The target was a DUF971 domain-containing protein from a Chloroflexota bacterium.

Target sequence: MSEERPRPVQIAVYRRSRVMRVGWSDEHESEHPWEHLRWNCPCAECQGEMGVPGRLRFTERLTEDQTSMVDAVEVGRYAVQPIWQDGHSTGIYSFDLLRRLCQCPECRSAAATGP

Starting binder: QFPNFTPEFFDELMGFFFFRLRRGRRRNLRELARMLAWLARNRGRGSPQYRRFKRQYDELAAAAA

All structures and binding changes described here were computed predictions, not experimental observations.

Round 1 mutated Phe9 to Glu in the binder's first helix, and predicted affinity decreased. The phenylalanine had only grazed target Tyr14, and the variant could not be placed reliably. So light a contact hardly explained the loss.

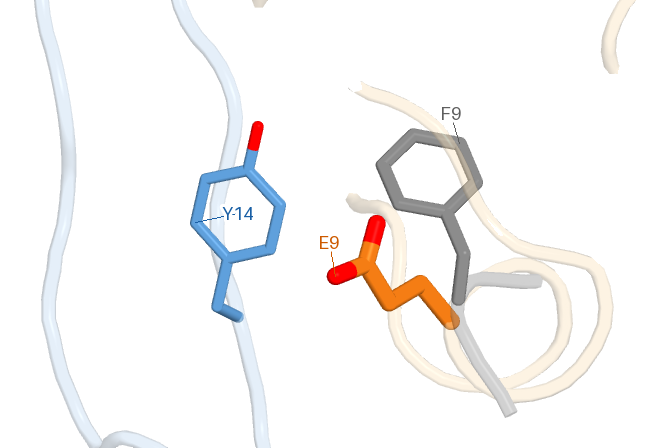
Binder Phe9 to Glu, overlaid on the earlier pose near target Tyr14, with the old side chain gray, the new one orange and the target blue. Only one of the repeated predictions is pictured each time, with dashes for its possible hydrogen bonds; only those that persist from model to model count as bonds in the text.

Round 2 combined Asp11 to Glu, Phe16 to Tyr and Arg27 to Gln, and scored below the starting design. Phe16, on the binder's strand, had rested against target Gln10 and Ala12, while the other two, both helical, had only brushed the target. No dependable pose emerged, and no single mutation could be blamed.

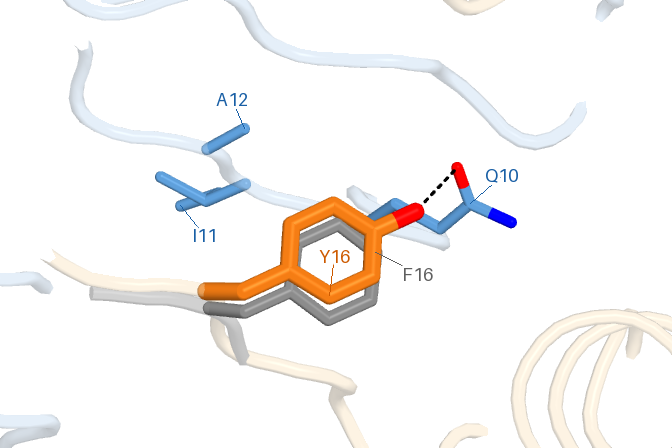
Binder Phe16 to Tyr, with target Gln10, Ile11 and Ala12.

In round 3, Phe17 to Ile left predicted affinity essentially unchanged, and was not kept. The smaller strand residue retained the backbone hydrogen bond to target Ile11 and packed against target Val73, but lost side-chain contact with Ile11 and Ala72. Binder Arg52 also lost its salt bridge to target Asp71. The ring seemed dispensable.

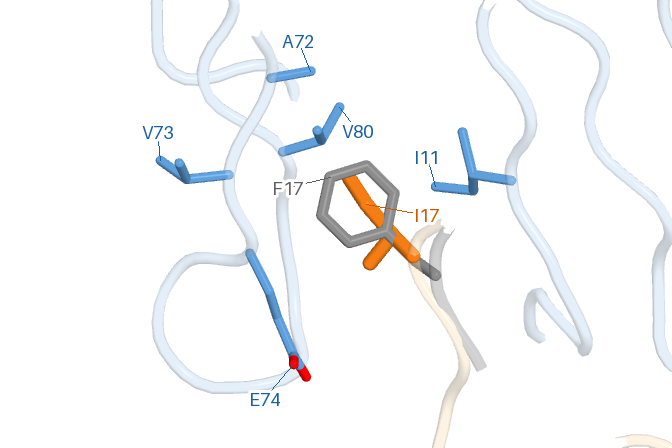
Binder Phe17 to Ile, with target Ile11, Ala72 and Val73.

Round 4 made Leu13 to Thr, Phe18 to Leu and Leu21 to Gln, and was predicted to bind far more weakly. These loop residues had covered target Ala12 and Tyr14, Gln10, and Arg7 and Val9, respectively. Shedding so much nonpolar surface at once may explain why the variant had no credible pose.

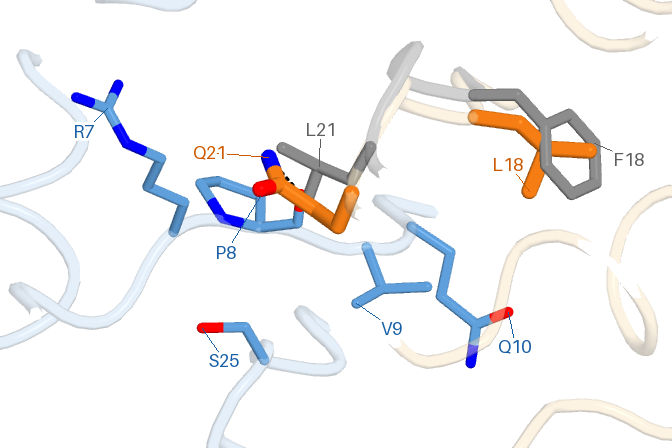
Binder Leu21 to Gln and Phe18 to Leu, with target Arg7, Val9 and Gln10.

With Gly15 to Phe, Phe17 to Ile and Leu21 to Asp in round 5, predicted affinity increased, and all three were carried forward. Phe15 kept glycine's backbone hydrogen bond to target Val13 and added a ring against Val13, Asp71 and Ala72. Ile17 also touched target Ala72. Asp21 traded nonpolar contact with target Arg7 and Val9 for a salt bridge to Arg7. Since Ile17 alone had been neutral, the added ring and charge pair were plausible contributors, though neither was isolated.

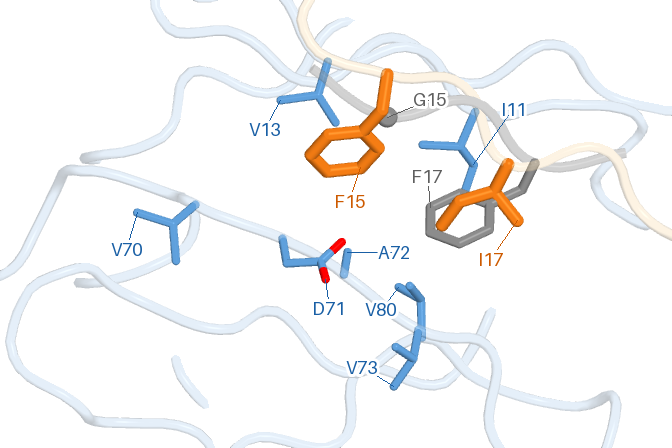
Binder Phe17 to Ile and Gly15 to Phe, with target Ile11, Val13, Asp71 and Ala72.

Round 6, Leu13 to Phe, scored below the best design so far. In the loop before the binder's strand, leucine had lain against target Tyr14 and hydrogen-bonded through its backbone to target Arg15. Phenylalanine added contact with target Ala12 but lost that bond, suggesting that the ring fitted less well.

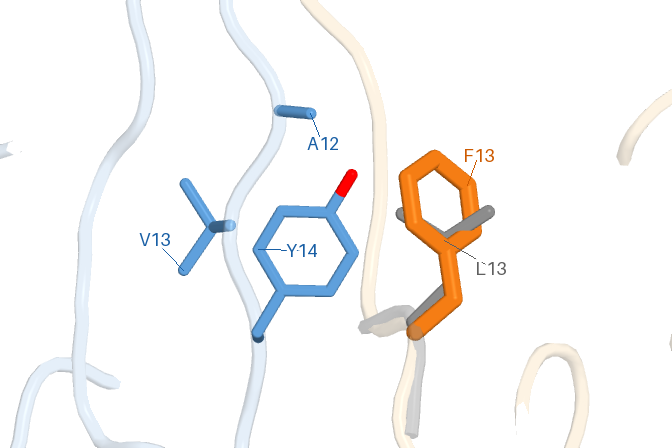
Binder Leu13 to Phe, with target Ala12 and Tyr14.

Phe10 to His, in round 7, sharply decreased predicted affinity. This first-helix residue had scarcely reached target Arg15, yet the variant's placement became uncertain. The contacts did not account for this, although a more polar ring might have unsettled the binder's own fold.

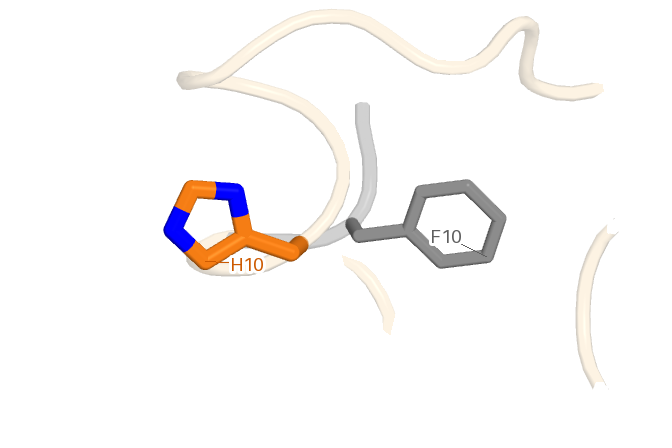
Binder Phe10 to His, with no target residue near enough to draw.

Round 8 brought together Leu13 to Tyr, Ile17 to Thr and Arg27 to Glu, and scored far below the best design so far. No reliable pose was found. The variant put a ring beside target Tyr14, a polar group where Ile17 had met target Ala72, and a reversed charge near target Val9 and Gln10. Any of these could have contributed.

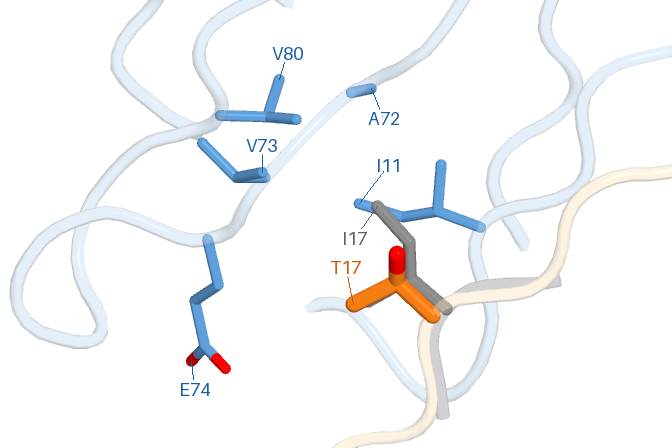
Binder Ile17 to Thr, with target Ile11, Ala72 and Val73.

Round 9 tried Phe2 to Ile, Ile17 to Phe and Phe19 to Tyr, and was predicted to bind more weakly. Near the binder's N-terminus, Ile2 lost the ring's contact with target Gln10. Tyr19 lost Gln10 too, while keeping its other neighbors, and Phe17 met target Ile11 and Glu74 instead of Ala72. Thinner packing around Gln10 was one possible cause, despite a new hydrogen bond to it from binder Asn28.

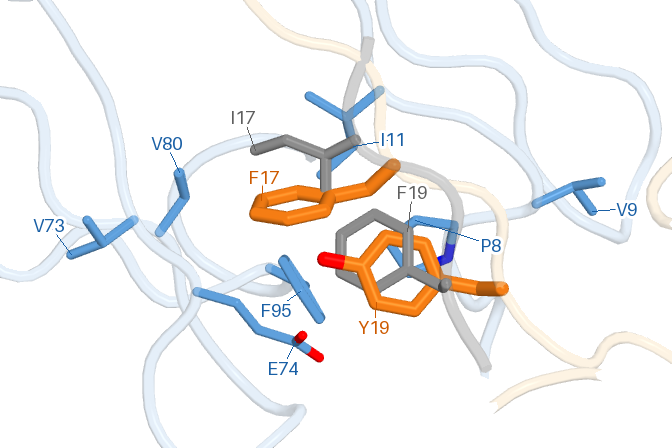
Binder Phe19 to Tyr and Ile17 to Phe, with target Pro8, Ile11, Glu74 and Phe95.

In round 10, Glu12 to Thr, Leu13 to Val and Arg52 to Pro caused a large decrease in predicted affinity and left the pose unresolved. Glu12, at the end of the first helix, had hydrogen-bonded to target Arg15 and Ser17, and Leu13 had packed on target Tyr14. Losing the carboxylate, shortening the leucine or putting proline into the third helix could each have been costly.

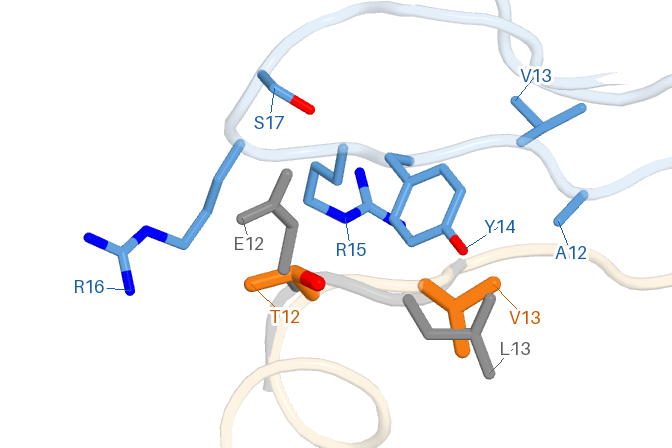
Binder Glu12 to Thr and Leu13 to Val, with target Tyr14, Arg15, Arg16 and Ser17.

Round 11, Glu12 to Asp, was predicted to bind more tightly and became the best design so far. Aspartate preserved glutamate's contacts and added hydrogen bonds to the backbone of target Arg15 and Arg16, alongside those to Ser17. The shorter side chain probably held the carboxylate where the backbone NH groups of this target loop could converge on it.

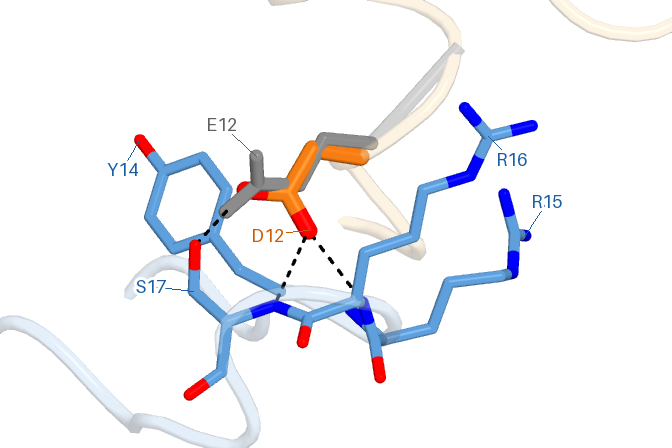
Binder Glu12 to Asp, with target Arg15, Arg16 and Ser17.

Predicted affinity decreased in round 12 with Met14 to Leu, on the binder's strand. Methionine had reached target Val13, Tyr14, Arg15, Trp34 and Val70, whereas leucine packed only against the valines. Binder Leu13 also lost its hydrogen bond to target Arg15. The site apparently suited a long, flexible chain better than a branched one.

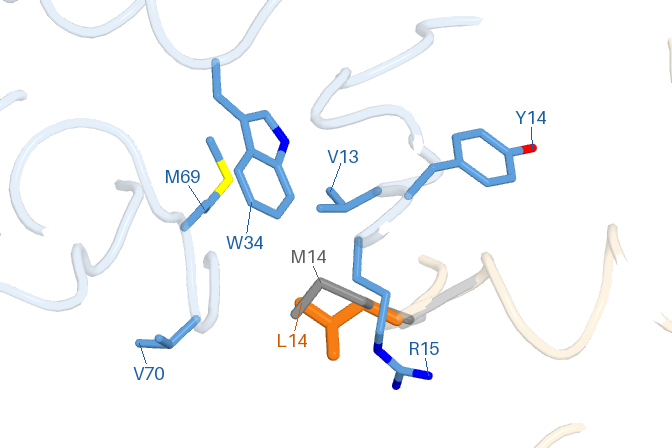
Binder Met14 to Leu, with target Val13, Arg15, Trp34 and Val70.

Round 13 tested Leu13 to Tyr alone, and it scored below the best design so far. Tyrosine kept leucine's contacts with target Tyr14 and Arg15, but binder Ile17 slipped off target Ala72. With phenylalanine also unfavorable here, aromatic bulk may have disturbed how the adjoining strand sat.

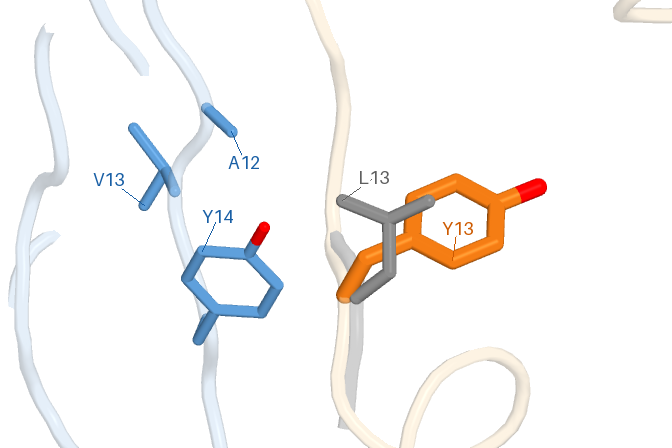
Binder Leu13 to Tyr, with target Ala12 and Tyr14.

For Phe19 to Pro in round 14, predicted affinity increased greatly, and the mutation was kept. In the loop after the strand, proline still packed against target Pro8 and Val9 but gave up Gln10, Ile11, Glu74, Phe95 and the backbone hydrogen bond to Val9. The bond from binder Leu13 to target Arg15 also disappeared. In exchange, binder Ile17 reached target Ile11, and binder Arg20 packed against and hydrogen-bonded to target Glu74. The small, rigid residue may have shaped the loop so that its neighbors fitted better.

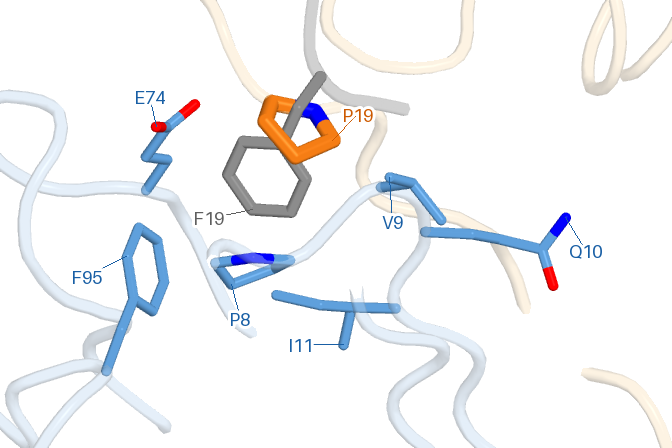
Binder Phe19 to Pro, with target Pro8, Val9, Ile11 and Glu74.

Round 15 repeated Met14 to Leu on this new background, where it was predicted to bind much more weakly. Leucine held target Val13 and Arg15 but lost Tyr14, Trp34 and Val70. Binder Ile17, Arg23 and Asn28 also lost contacts farther away. Both leucine variants missed target Tyr14 and Trp34, again suggesting that methionine's reach mattered.

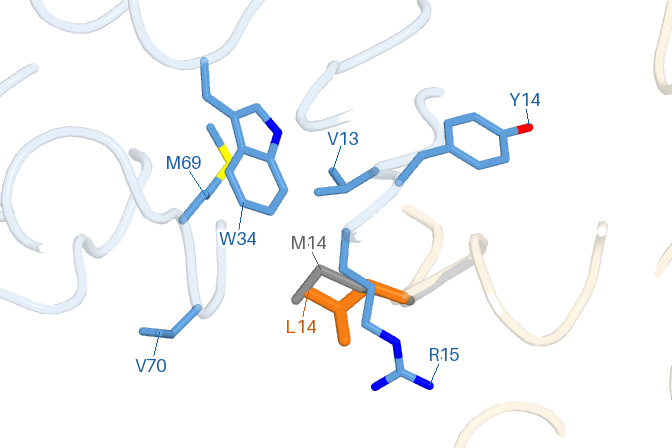
Binder Met14 to Leu, with target Tyr14, Trp34 and Val70.

Gly24 to His, in round 16, scored below the best design so far. Histidine packed against target Val9, which the loop glycine had only skimmed, but binder Arg23 lost target Arg7 and Val9, and binder Asn28 lost its hydrogen bond to target Gln10. The loop may have needed glycine's small size or flexibility.

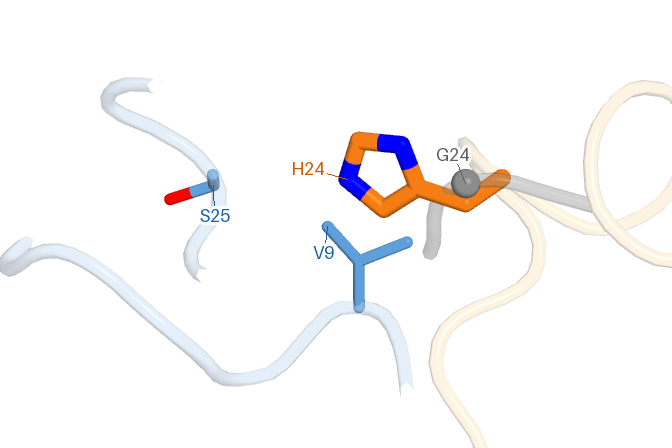
Binder Gly24 to His, with target Val9 and Ser25.

Round 17 changed Pro48 to Arg, with no appreciable shift in predicted affinity, so proline stayed. Neither residue, in the binder's third helix, made lasting contact with the target, which fitted the neutral result.

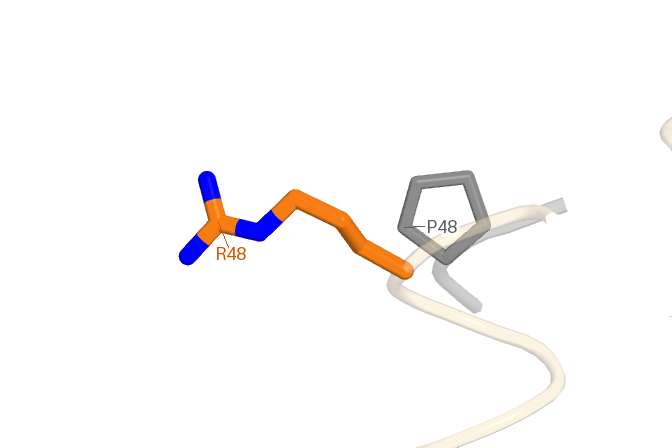
Binder Pro48 to Arg, with no target residue within drawing range.

In round 18, Phe18 to Ala was predicted to bind more weakly. The ring just past the strand had packed against target Gln10, while alanine merely brushed target Val9 and Glu74. A new contact between binder Phe2 and target Ala12 apparently did not make up the loss.

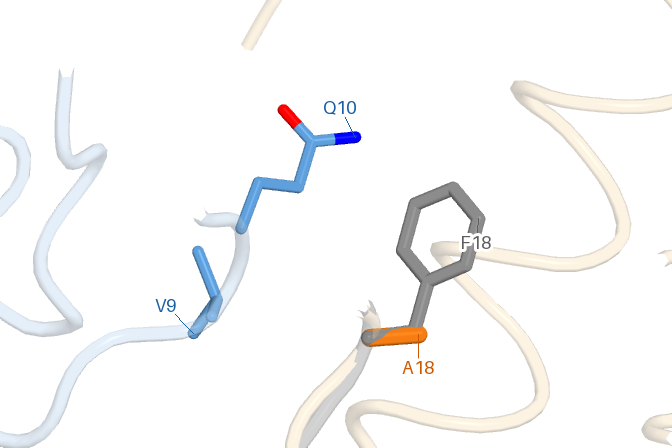
Binder Phe18 to Ala, with target Val9 and Gln10.

The best design overall came from round 14 and scored far above the start, with a confidently modelled interface. It carried Glu12 to Asp, Gly15 to Phe, Phe17 to Ile, Phe19 to Pro and Leu21 to Asp.

Final binder: QFPNFTPEFFDDLMFFIFPRDRRGRRRNLRELARMLAWLARNRGRGSPQYRRFKRQYDELAAAAA

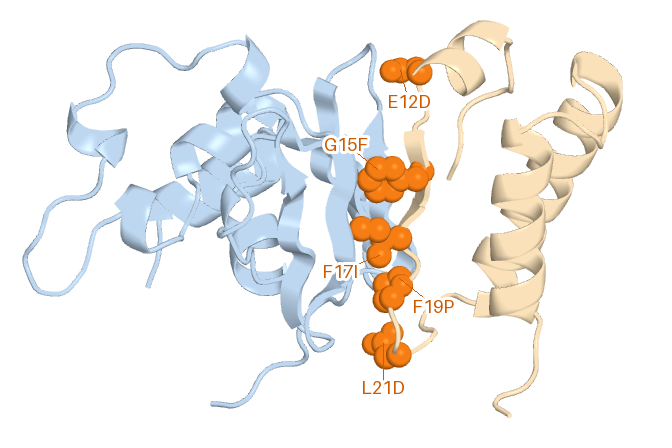
The final complex, with the target pale blue, the binder pale orange and the mutated side chains as orange spheres.

The predictions favored a binder strand paired with the target's backbone at Ile11 and Val13. Along it, they preferred flexible Met14 reaching target Trp34 and Val70, with hydrophobic Phe15 and Ile17 near target Ala72. Before the strand, they favored a short carboxylate at binder position 12 for the target's Arg15–Ser17 loop, and Leu13 against target Tyr14. After it, they favored an aromatic Phe18 on target Gln10 and a compact Pro19, with binder Arg20 meeting target Glu74. Binder Asp21 complemented target Arg7, although its benefit, like that of Phe15, was seen only in combination. The changes to avoid in the binder were aromatic rings at 13, leucine at 14, alanine at 18, histidine in place of Gly24, and polar replacements for the lightly contacting Phe9 and Phe10.